Q: What surface does the nanobody cover on its target, a Streptomyces killer toxin-like beta/gamma crystallin domain-containing protein from Sordariomycetes?

Target sequence: MVRITAASVLAVAATYLQSVSAIKEIDLFSCFGDTQVGINKYFSLGTRAPTDSRVIFRCWADAGETNIDVGNVVTYNSGNNAGFLEYEPGDGWLYRHNFGKNVWNNTRNGKGWGAVVKIHIN

Starting nanobody: QVQLVESGGGLVQAGGSLRLSCAASGRTFSIIAMGWFRQAPGKEREFVAAIVVFIGKTYYADSVKGRFTISRDNAKNTVYLQMNSLKPEDTAVYYCAALDVSDIGWDFTINKYWGQGTQVTVSS

Predicted starting complex, target first:
């Protein structure tokens, strides 16, 4: 387990390219439009509020990197993408998790991910 | 299962407005999103707008952004599409759609439901 802190200043060019890049959040119908069980094209995060309601997904299309603030993450799906996510599970530390393609419903062994603060799609 | 019934379609002049409604019934407690698609003759069905039921986040196709508004009645499982500044290219059959997600455990499924559609015709 490795602590990783976000680089703010020296990533200006990368952040600038990232803000112009194609990565974008997309609607759930586009996200799951051609889903076969366990296969999906897009990266998604599933969240569940502490009040134990539905699992609500958010999805991203295209390559790139973006900072986000998505709490109560219980699962992710990588779709046909490799990359990484950075997460804060609530112990005061930031972690990076690398993923390959075709990951379906990774709940971090049932522990969830806490807050996901960055995603990167290769 | 889930049944979706659209209403509010019709004939309208360019520049005019229409409001579509879609009522969901049946096992609606697992619905996580509702939305609208449209299909013009000879074209593929295309995304128009969606709303995430729990958190209310909305999404729009670029072609309708700024003109169409999706909303939901919290007291009912009903979504609306307010269509303003209508253009002839908005002419299509509009379909309501819903997504549900089974319980998330070791595995989960995502199901889609469709209404039968309502015709919108925009005259020039």
């Amino acid at each position: 387990m490795v602590r990783i802190t976000a680089a703010s200043v020296l990533a200006v060019a990368a952040t600038y390219l990232q803000s112009v890049s194609a990565i974008k959040e997309i609607d759930l119908f586009s996200c799951f439009g051609d889903t076969q069980v366990g296969i999906n094209k897009y990266f998604s995060l599933g969240t569940r509020a502490p009040t134990d309601s539905r699992v609500i997904f958010r999805c991203w299309a295209d390559a790139g990197e973006t900072n986000i603030d998505v709490g109560n993450v219980v699962t992710y799906n990588s779709g046909n993408n490799a990359g990484f996510l950075e997460y804060e599970p609530g112990d005061g530390w930031l972690y990076r998790h690398n993923f390959g393609k075709n990951v379906w419903n990774n709940t971090r062994n049932g522990k969830g991910w806490g807050a996901v603060v960055k995603i990167h799609i290769n | 299962q889930v049944q979706l019934v659209e209403s509010g379609g019709g004939l309208v002049q360019a520049g005019g407005s229409l409001r579509l409604s879609c009522a969901a019934s049946g096992r609606t407690f697992s619905i996580i999103a509702m939305g609208w698609f449209r299909q013009a003759p000879g074209k593929e069905r295309e995304f128009v707008a969606a709303i995430v039921v729990f958190i209310g986040k909305t999404y729009y196709a670029d072609s309708v952004k700024g003109r169409f508004t999706i909303s939901r009645d919290n007291a009912k499982n009903t979504v609306y599409l307010q269509m303003n500044s209508l253009k002839p290219e908005d002419t299509a059959v509009y379909y309501c759609a819903a997504l549900d997600v089974s319980d998330i455990g070791w595995d989960f499924t995502i199901n889609k439901y469709w209404g039968q559609g309502t015709q919108v015709t925009v005259s020039s």

A: It covers a hydrophobic patch formed by the target's Leu28, Phe29, Phe32, Ile56 and Phe57, bordered by Glu25, Asp27, Arg54, Trp104 and Asn105. All three binder CDR loops contribute, along with some framework. Numbering runs sequentially along each chain, without an antibody scheme. Every structure and binding outcome here is computed, not measured.

Q: The starting design is the current lead. What does I31Y/Y59V do to it? Binder Ile31 in CDR1 makes a backbone hydrogen bond to target Arg54, while Tyr59 in CDR2 hydrogen-bonds to target Glu25 and lies along Ile26 and Asp27.

A: This mutant is predicted to bind far more weakly, and its position on the target is uncertain. Valine lacks tyrosine's reach and hydroxyl, a plausible cost, but either mutation could be responsible.

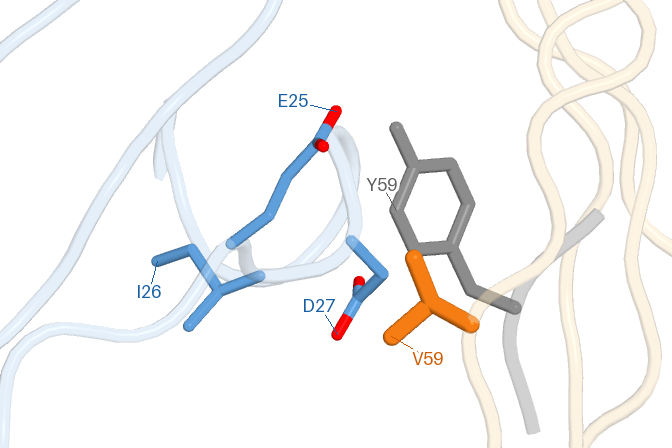
Y59V is shown beside target Glu25, Ile26 and Asp27, with the old side chain gray, the new one orange and target residues blue. Each close-up shows one of several predicted models, with close polar atoms joined by dashes; the text goes by what most predictions agree on, which may be fewer bonds.

Q: And F29L? The binder's Phe29, in CDR1, hydrogen-bonds through its backbone to target Arg54.

A: It is predicted to be harmless, with no real gain, so the current lead stays. Leucine only grazes target Arg54, which suggests that neither the ring nor that bond is essential.

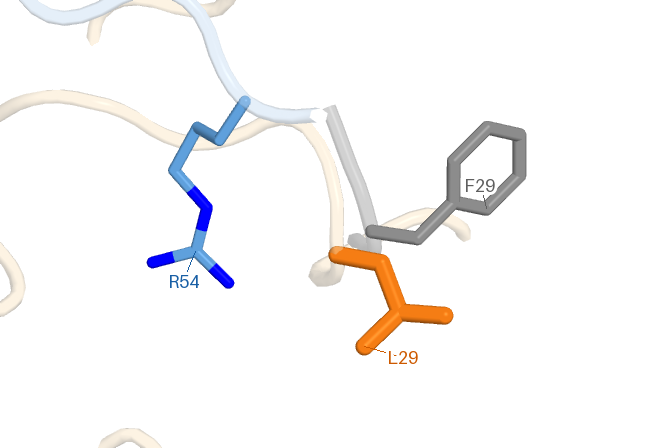
The binder's F29L is shown with target Arg54.

Q: What about K57R/L99M? Binder Lys57 in CDR2 rests against target Glu25, and Leu99 in CDR3 against target Leu28 and Phe29.

A: The mutant is predicted to bind more tightly and becomes the current lead. Binder Arg57 lies against target Arg58 despite their like charges, while Met99 keeps leucine's partners and adds target Phe32. CDR1 loses a backbone bond to target Arg54 and its contacts with Leu28. Flexible methionine may fit the hydrophobic patch better, though the credit cannot be divided.

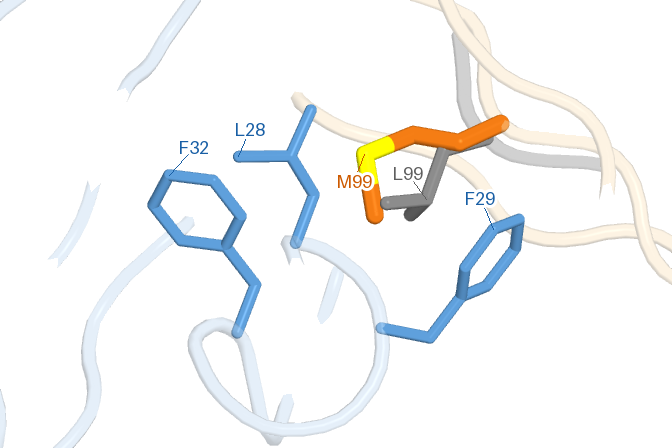
L99M is shown with target Leu28, Phe29 and Phe32.

Q: How does R57E/V101M fare? Binder Arg57 sits against target Arg58, and Val101 in CDR3 touches target Phe57.

A: The pair is expected to hurt. Binder Glu57 lands near target Glu25, swapping one like-charge pairing for another, and Met101 still touches target Phe57. Binder Ile32 and Val52 lose target Ile56, and Asp107 loses its hydrogen bond to target Trp104. Repulsion or methionine's extra length could be shifting the loops.

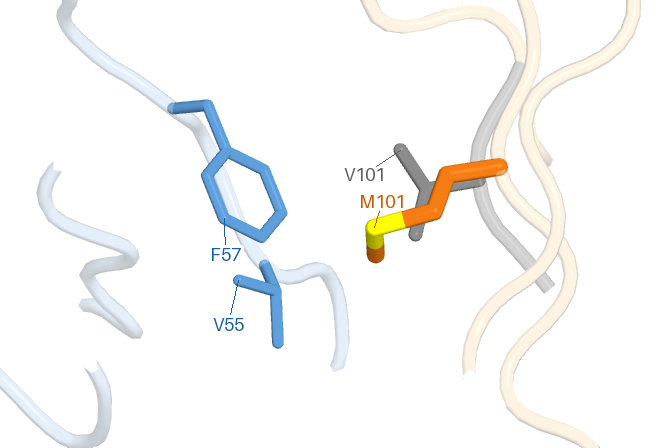
V101M is shown with target Val55 and Phe57.

Q: What happens with I32V? Binder Ile32 in CDR1 nestles against target Arg54 and Ile56.

A: It is predicted to bind better and takes over as the current lead. Valine keeps both contacts, and binder Ile110 now reaches target Phe57. Removing one carbon may let the surfaces settle closer together.

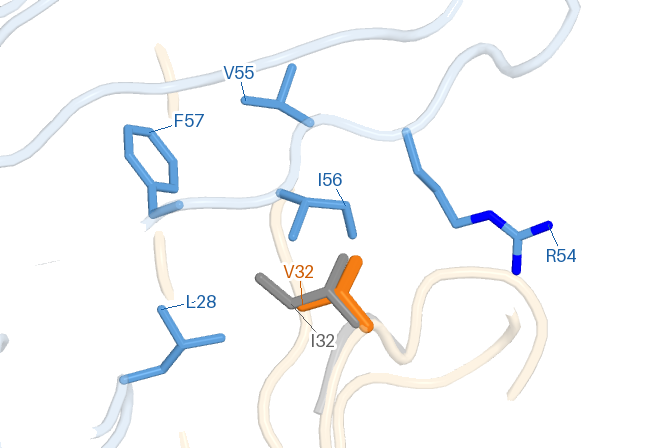
I32V is shown with target Leu28, Arg54, Val55, Ile56 and Phe57.

Q: What of V32L/Y59P/V101Y? Binder Val32 touches target Arg54 and Ile56, Tyr59 bonds to target Glu25 and covers Ile26 and Asp27, and Val101 meets target Phe57.

A: Together they are predicted to be very harmful, and no reliable binding arrangement emerges. Proline removes tyrosine's ring and hydroxyl and constrains the backbone, while the other mutations add bulk. Any of these might be the cause.

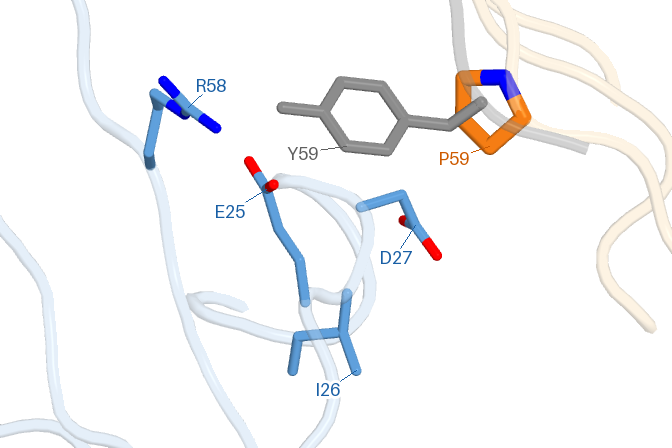
Y59P is shown with target Glu25, Ile26, Asp27 and Arg58.

Q: And M99G/K112I, both in CDR3? Binder Met99 contacts target Leu28 and Phe29. Lys112 leans on target Phe29, hydrogen-bonds to the backbone of Phe29, Phe32 and Gly33, and forms a salt bridge with Asp34.

A: This mutant is predicted to bind more weakly. Binder Gly99 hardly reaches methionine's partners, and Ile112 touches target Phe29 and Gly33 without the polar bonds. Binder Val101 gains target Val55, but Arg57 loses target Arg58. Both the lost hydrophobic bulk and the lost amino group probably matter.

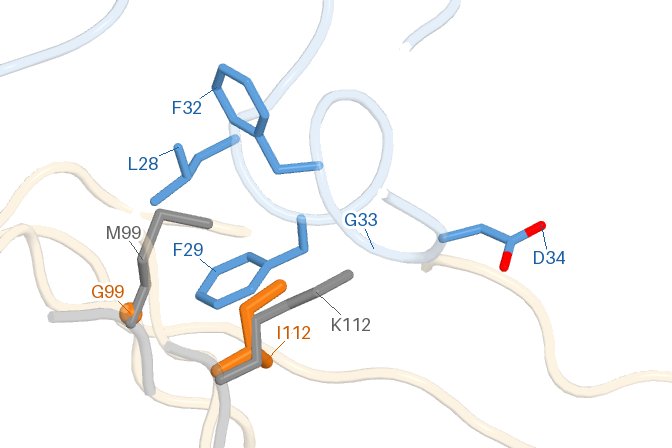
M99G and K112I are shown with target Leu28, Phe29, Phe32, Gly33 and Asp34.

Q: How about A97V/D107Q/I110M in CDR3? Binder Ala97 touches target Phe29, Asp107 hydrogen-bonds to target Trp104, and Ile110 lies against target Phe32 and Phe57.

A: Predicted binding is about the same, so the current lead stands. Binder Val97 keeps target Phe29, Gln107 only skims target Trp104 and Asn105, and Met110 retains target Phe32 alone. Binder Trp106 picks up target Thr107. These positions seem to tolerate modest changes, though gains and losses could be cancelling.

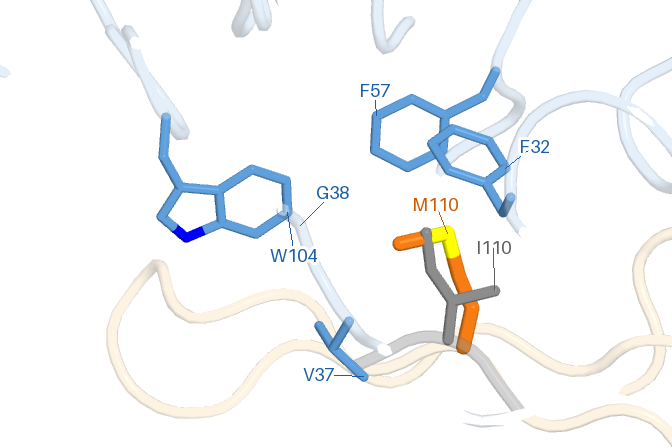
I110M is shown with target Phe32, Val37, Gly38, Phe57 and Trp104.

Q: What does A97W do, where the binder's alanine meets target Phe29?

A: It is expected to hurt badly. Binder Trp97 touches target Phe29, as Trp114 now does, but binder Ala33 and Ala50 lose that ring and Ile110 loses target Phe57. The recess holding target Phe29 probably has room for valine but not tryptophan.

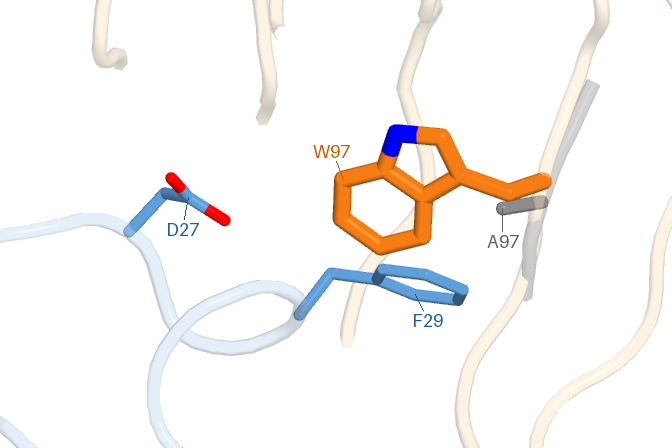
A97W is shown with target Asp27 and Phe29.

Q: And D107G, at the binder aspartate that hydrogen-bonds to target Trp104?

A: It is predicted to be helpful, giving a new current lead. Glycine loses the bond and only brushes target Asn105, so the contacts do not explain the gain. It may let CDR3 bend more comfortably or spare it a partly buried charge.

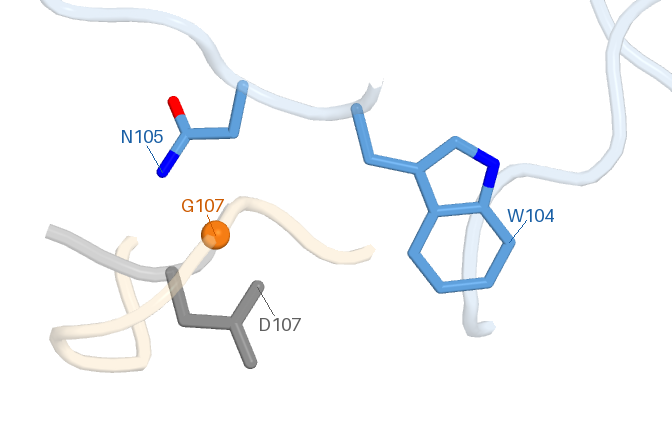
D107G is shown with target Trp104 and Asn105.

Q: What comes of F29L/G35S/W106F? In the binder's CDR1, Phe29 lightly touches target Arg54 and Gly35 lightly touches target Phe29. Trp106 in CDR3 makes a backbone bond to target Asn105.

A: The mutant is predicted to bind far worse, with no dependable placement on the target. F29L alone looked neutral earlier, which points toward the other two. Serine might crowd target Phe29, but neither of those mutations is isolated.

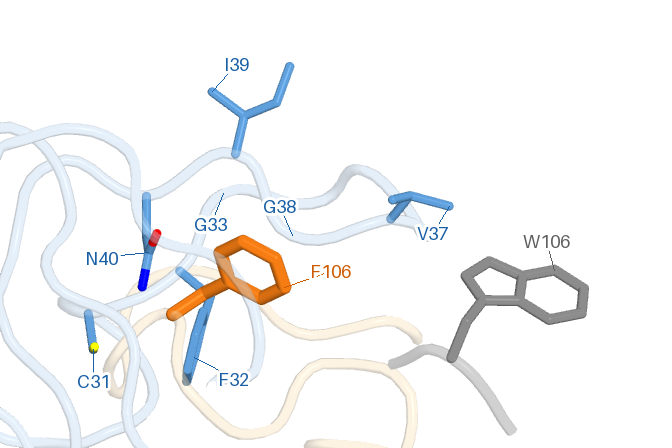
W106F, overlaid on the earlier design's pose, is shown near target Cys31, Phe32, Gly33, Val37, Gly38, Ile39 and Asn40.

Q: What about V32F, where the binder's valine contacts target Arg54 and Ile56?

A: It is predicted to bind much more weakly. The ring keeps both partners and adds target Leu28 and Phe57. CDR3 rearranges: binder Ile104 gains target Val55 and Thr75 and Lys112 bonds to target Gly33, but Phe108 loses target Val55 and Asp103 loses a salt bridge to target Arg48. With valine also favored over isoleucine, this spot seems too tight for bulk, however many neighbors it touches.

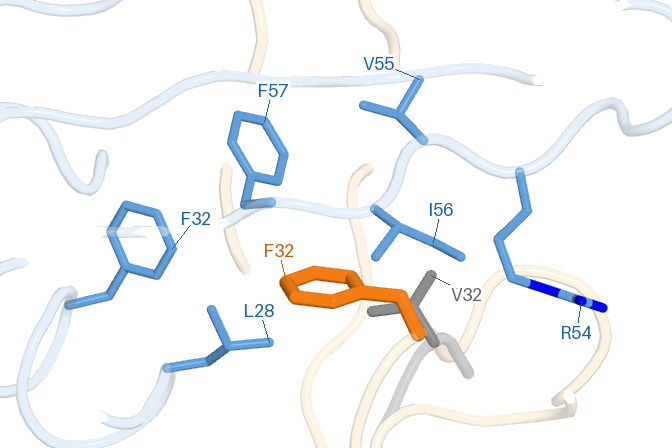
V32F is shown with target Leu28, Phe32, Arg54, Val55, Ile56 and Phe57.

Q: How does G56P/W106D/I110P compare? Binder Gly56 in CDR2 has no lasting target contact, Trp106 bonds through its backbone to target Asn105, and Ile110 touches target Phe32.

A: The combination is expected to help and becomes the current lead. Binder Pro110 sits against target Phe32 and Trp104, Asp106 only grazes target Asn105, and Pro56 stays clear of the target. Binder Phe54 gains target Ile56, while Asp103 loses its salt bridge to target Arg48. Proline stacks well against aromatic rings and may stiffen the loops usefully, but no single mutation can be credited.

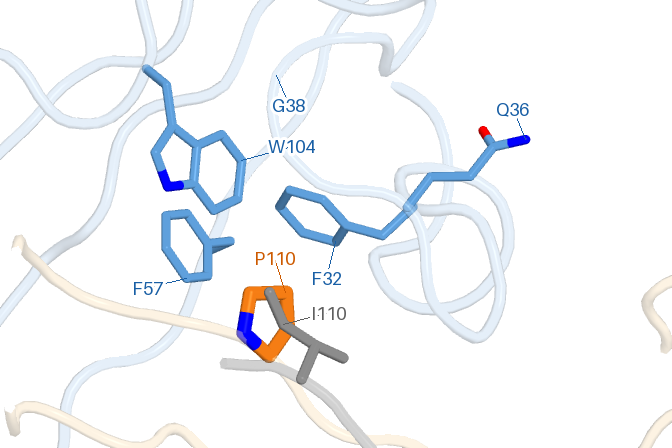
I110P is shown with target Phe32, Gln36, Gly38, Phe57 and Trp104.

Q: And A98P? Binder Ala98, near the start of CDR3, makes only slight contact with target Phe29.

A: It is predicted to be highly harmful, leaving the binding geometry unresolved. Proline lacks a backbone amide hydrogen and may distort the strand leading into CDR3.

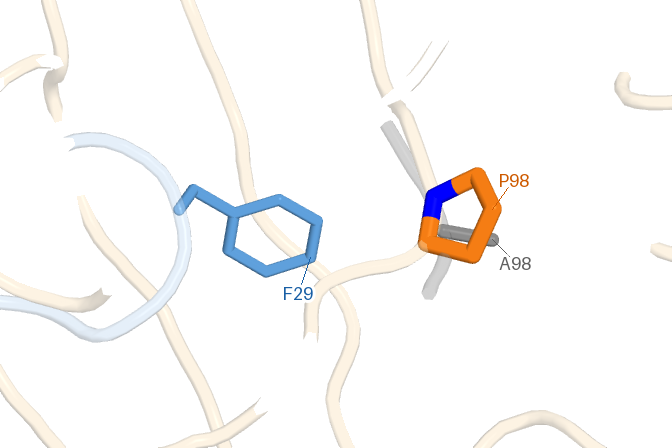
A98P, overlaid on the earlier design's pose, is shown with target Phe29.

Q: What does D106T do? Binder Asp106 just brushes target Asn105.

A: The mutant is predicted to bind worse. Threonine touches target Asn105 just as lightly. Binder Arg57 gains a salt bridge to target Glu25, but Phe54, Tyr59 and Val101 lose target Asp52, Leu28 and Val55, respectively. Local contacts do not explain this, though a change in loop shape might.

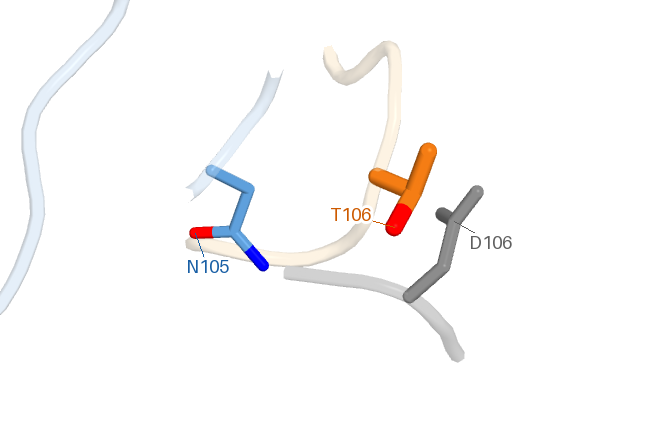
D106T is shown with target Asn105.

Q: Which design is best overall?

A: The one carrying I32V/G56P/K57R/L99M/W106D/D107G/I110P. It is predicted to bind far more tightly than the start, with a confidently modelled interface.

Final sequence: QVQLVESGGGLVQAGGSLRLSCAASGRTFSIVAMGWFRQAPGKEREFVAAIVVFIPRTYYADSVKGRFTISRDNAKNTVYLQMNSLKPEDTAVYYCAAMDVSDIGDGFTPNKYWGQGTQVTVSS

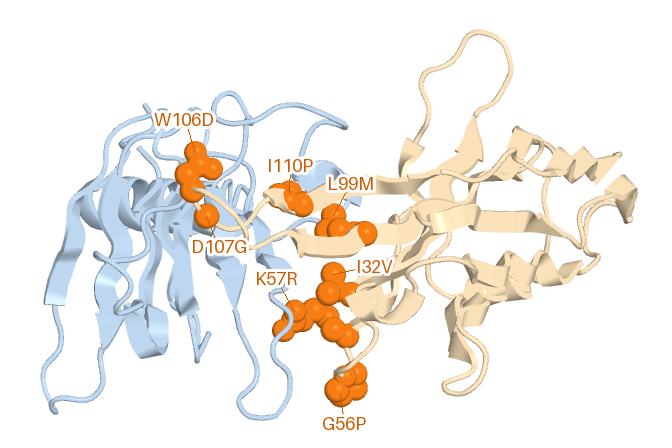
The final complex shows the target in pale blue and the binder in pale orange, with side chains that differ from the start as orange spheres.

Q: What does this target want from a binder?

A: The predictions favor a snug hydrophobic fit. Target Phe29 is enclosed by binder Ala33, Phe37, Ala50, Ala97 and Met99, with a small residue preferred at 97. Target Ile56 is covered by binder Val32, Val52 and Phe54, with valine the best tried at 32. Binder Val101 and Phe108 supply hydrophobic contact around target Val55, and Pro110 meets target Phe32 and Trp104.

At the rim, the favored design keeps binder Tyr59 bonded to target Glu25, Lys112 bonded to the target backbone and Asp34, and Asp62 paired with target Lys24, although none is tested alone. Glycine is preferred at binder position 107, and aspartate over threonine at 106.

The predictions argue against large aromatics at binder positions 32 and 97 and proline at 98. Less certainly, they discourage replacing Tyr59, Met99 or Lys112, or putting an acid at 57.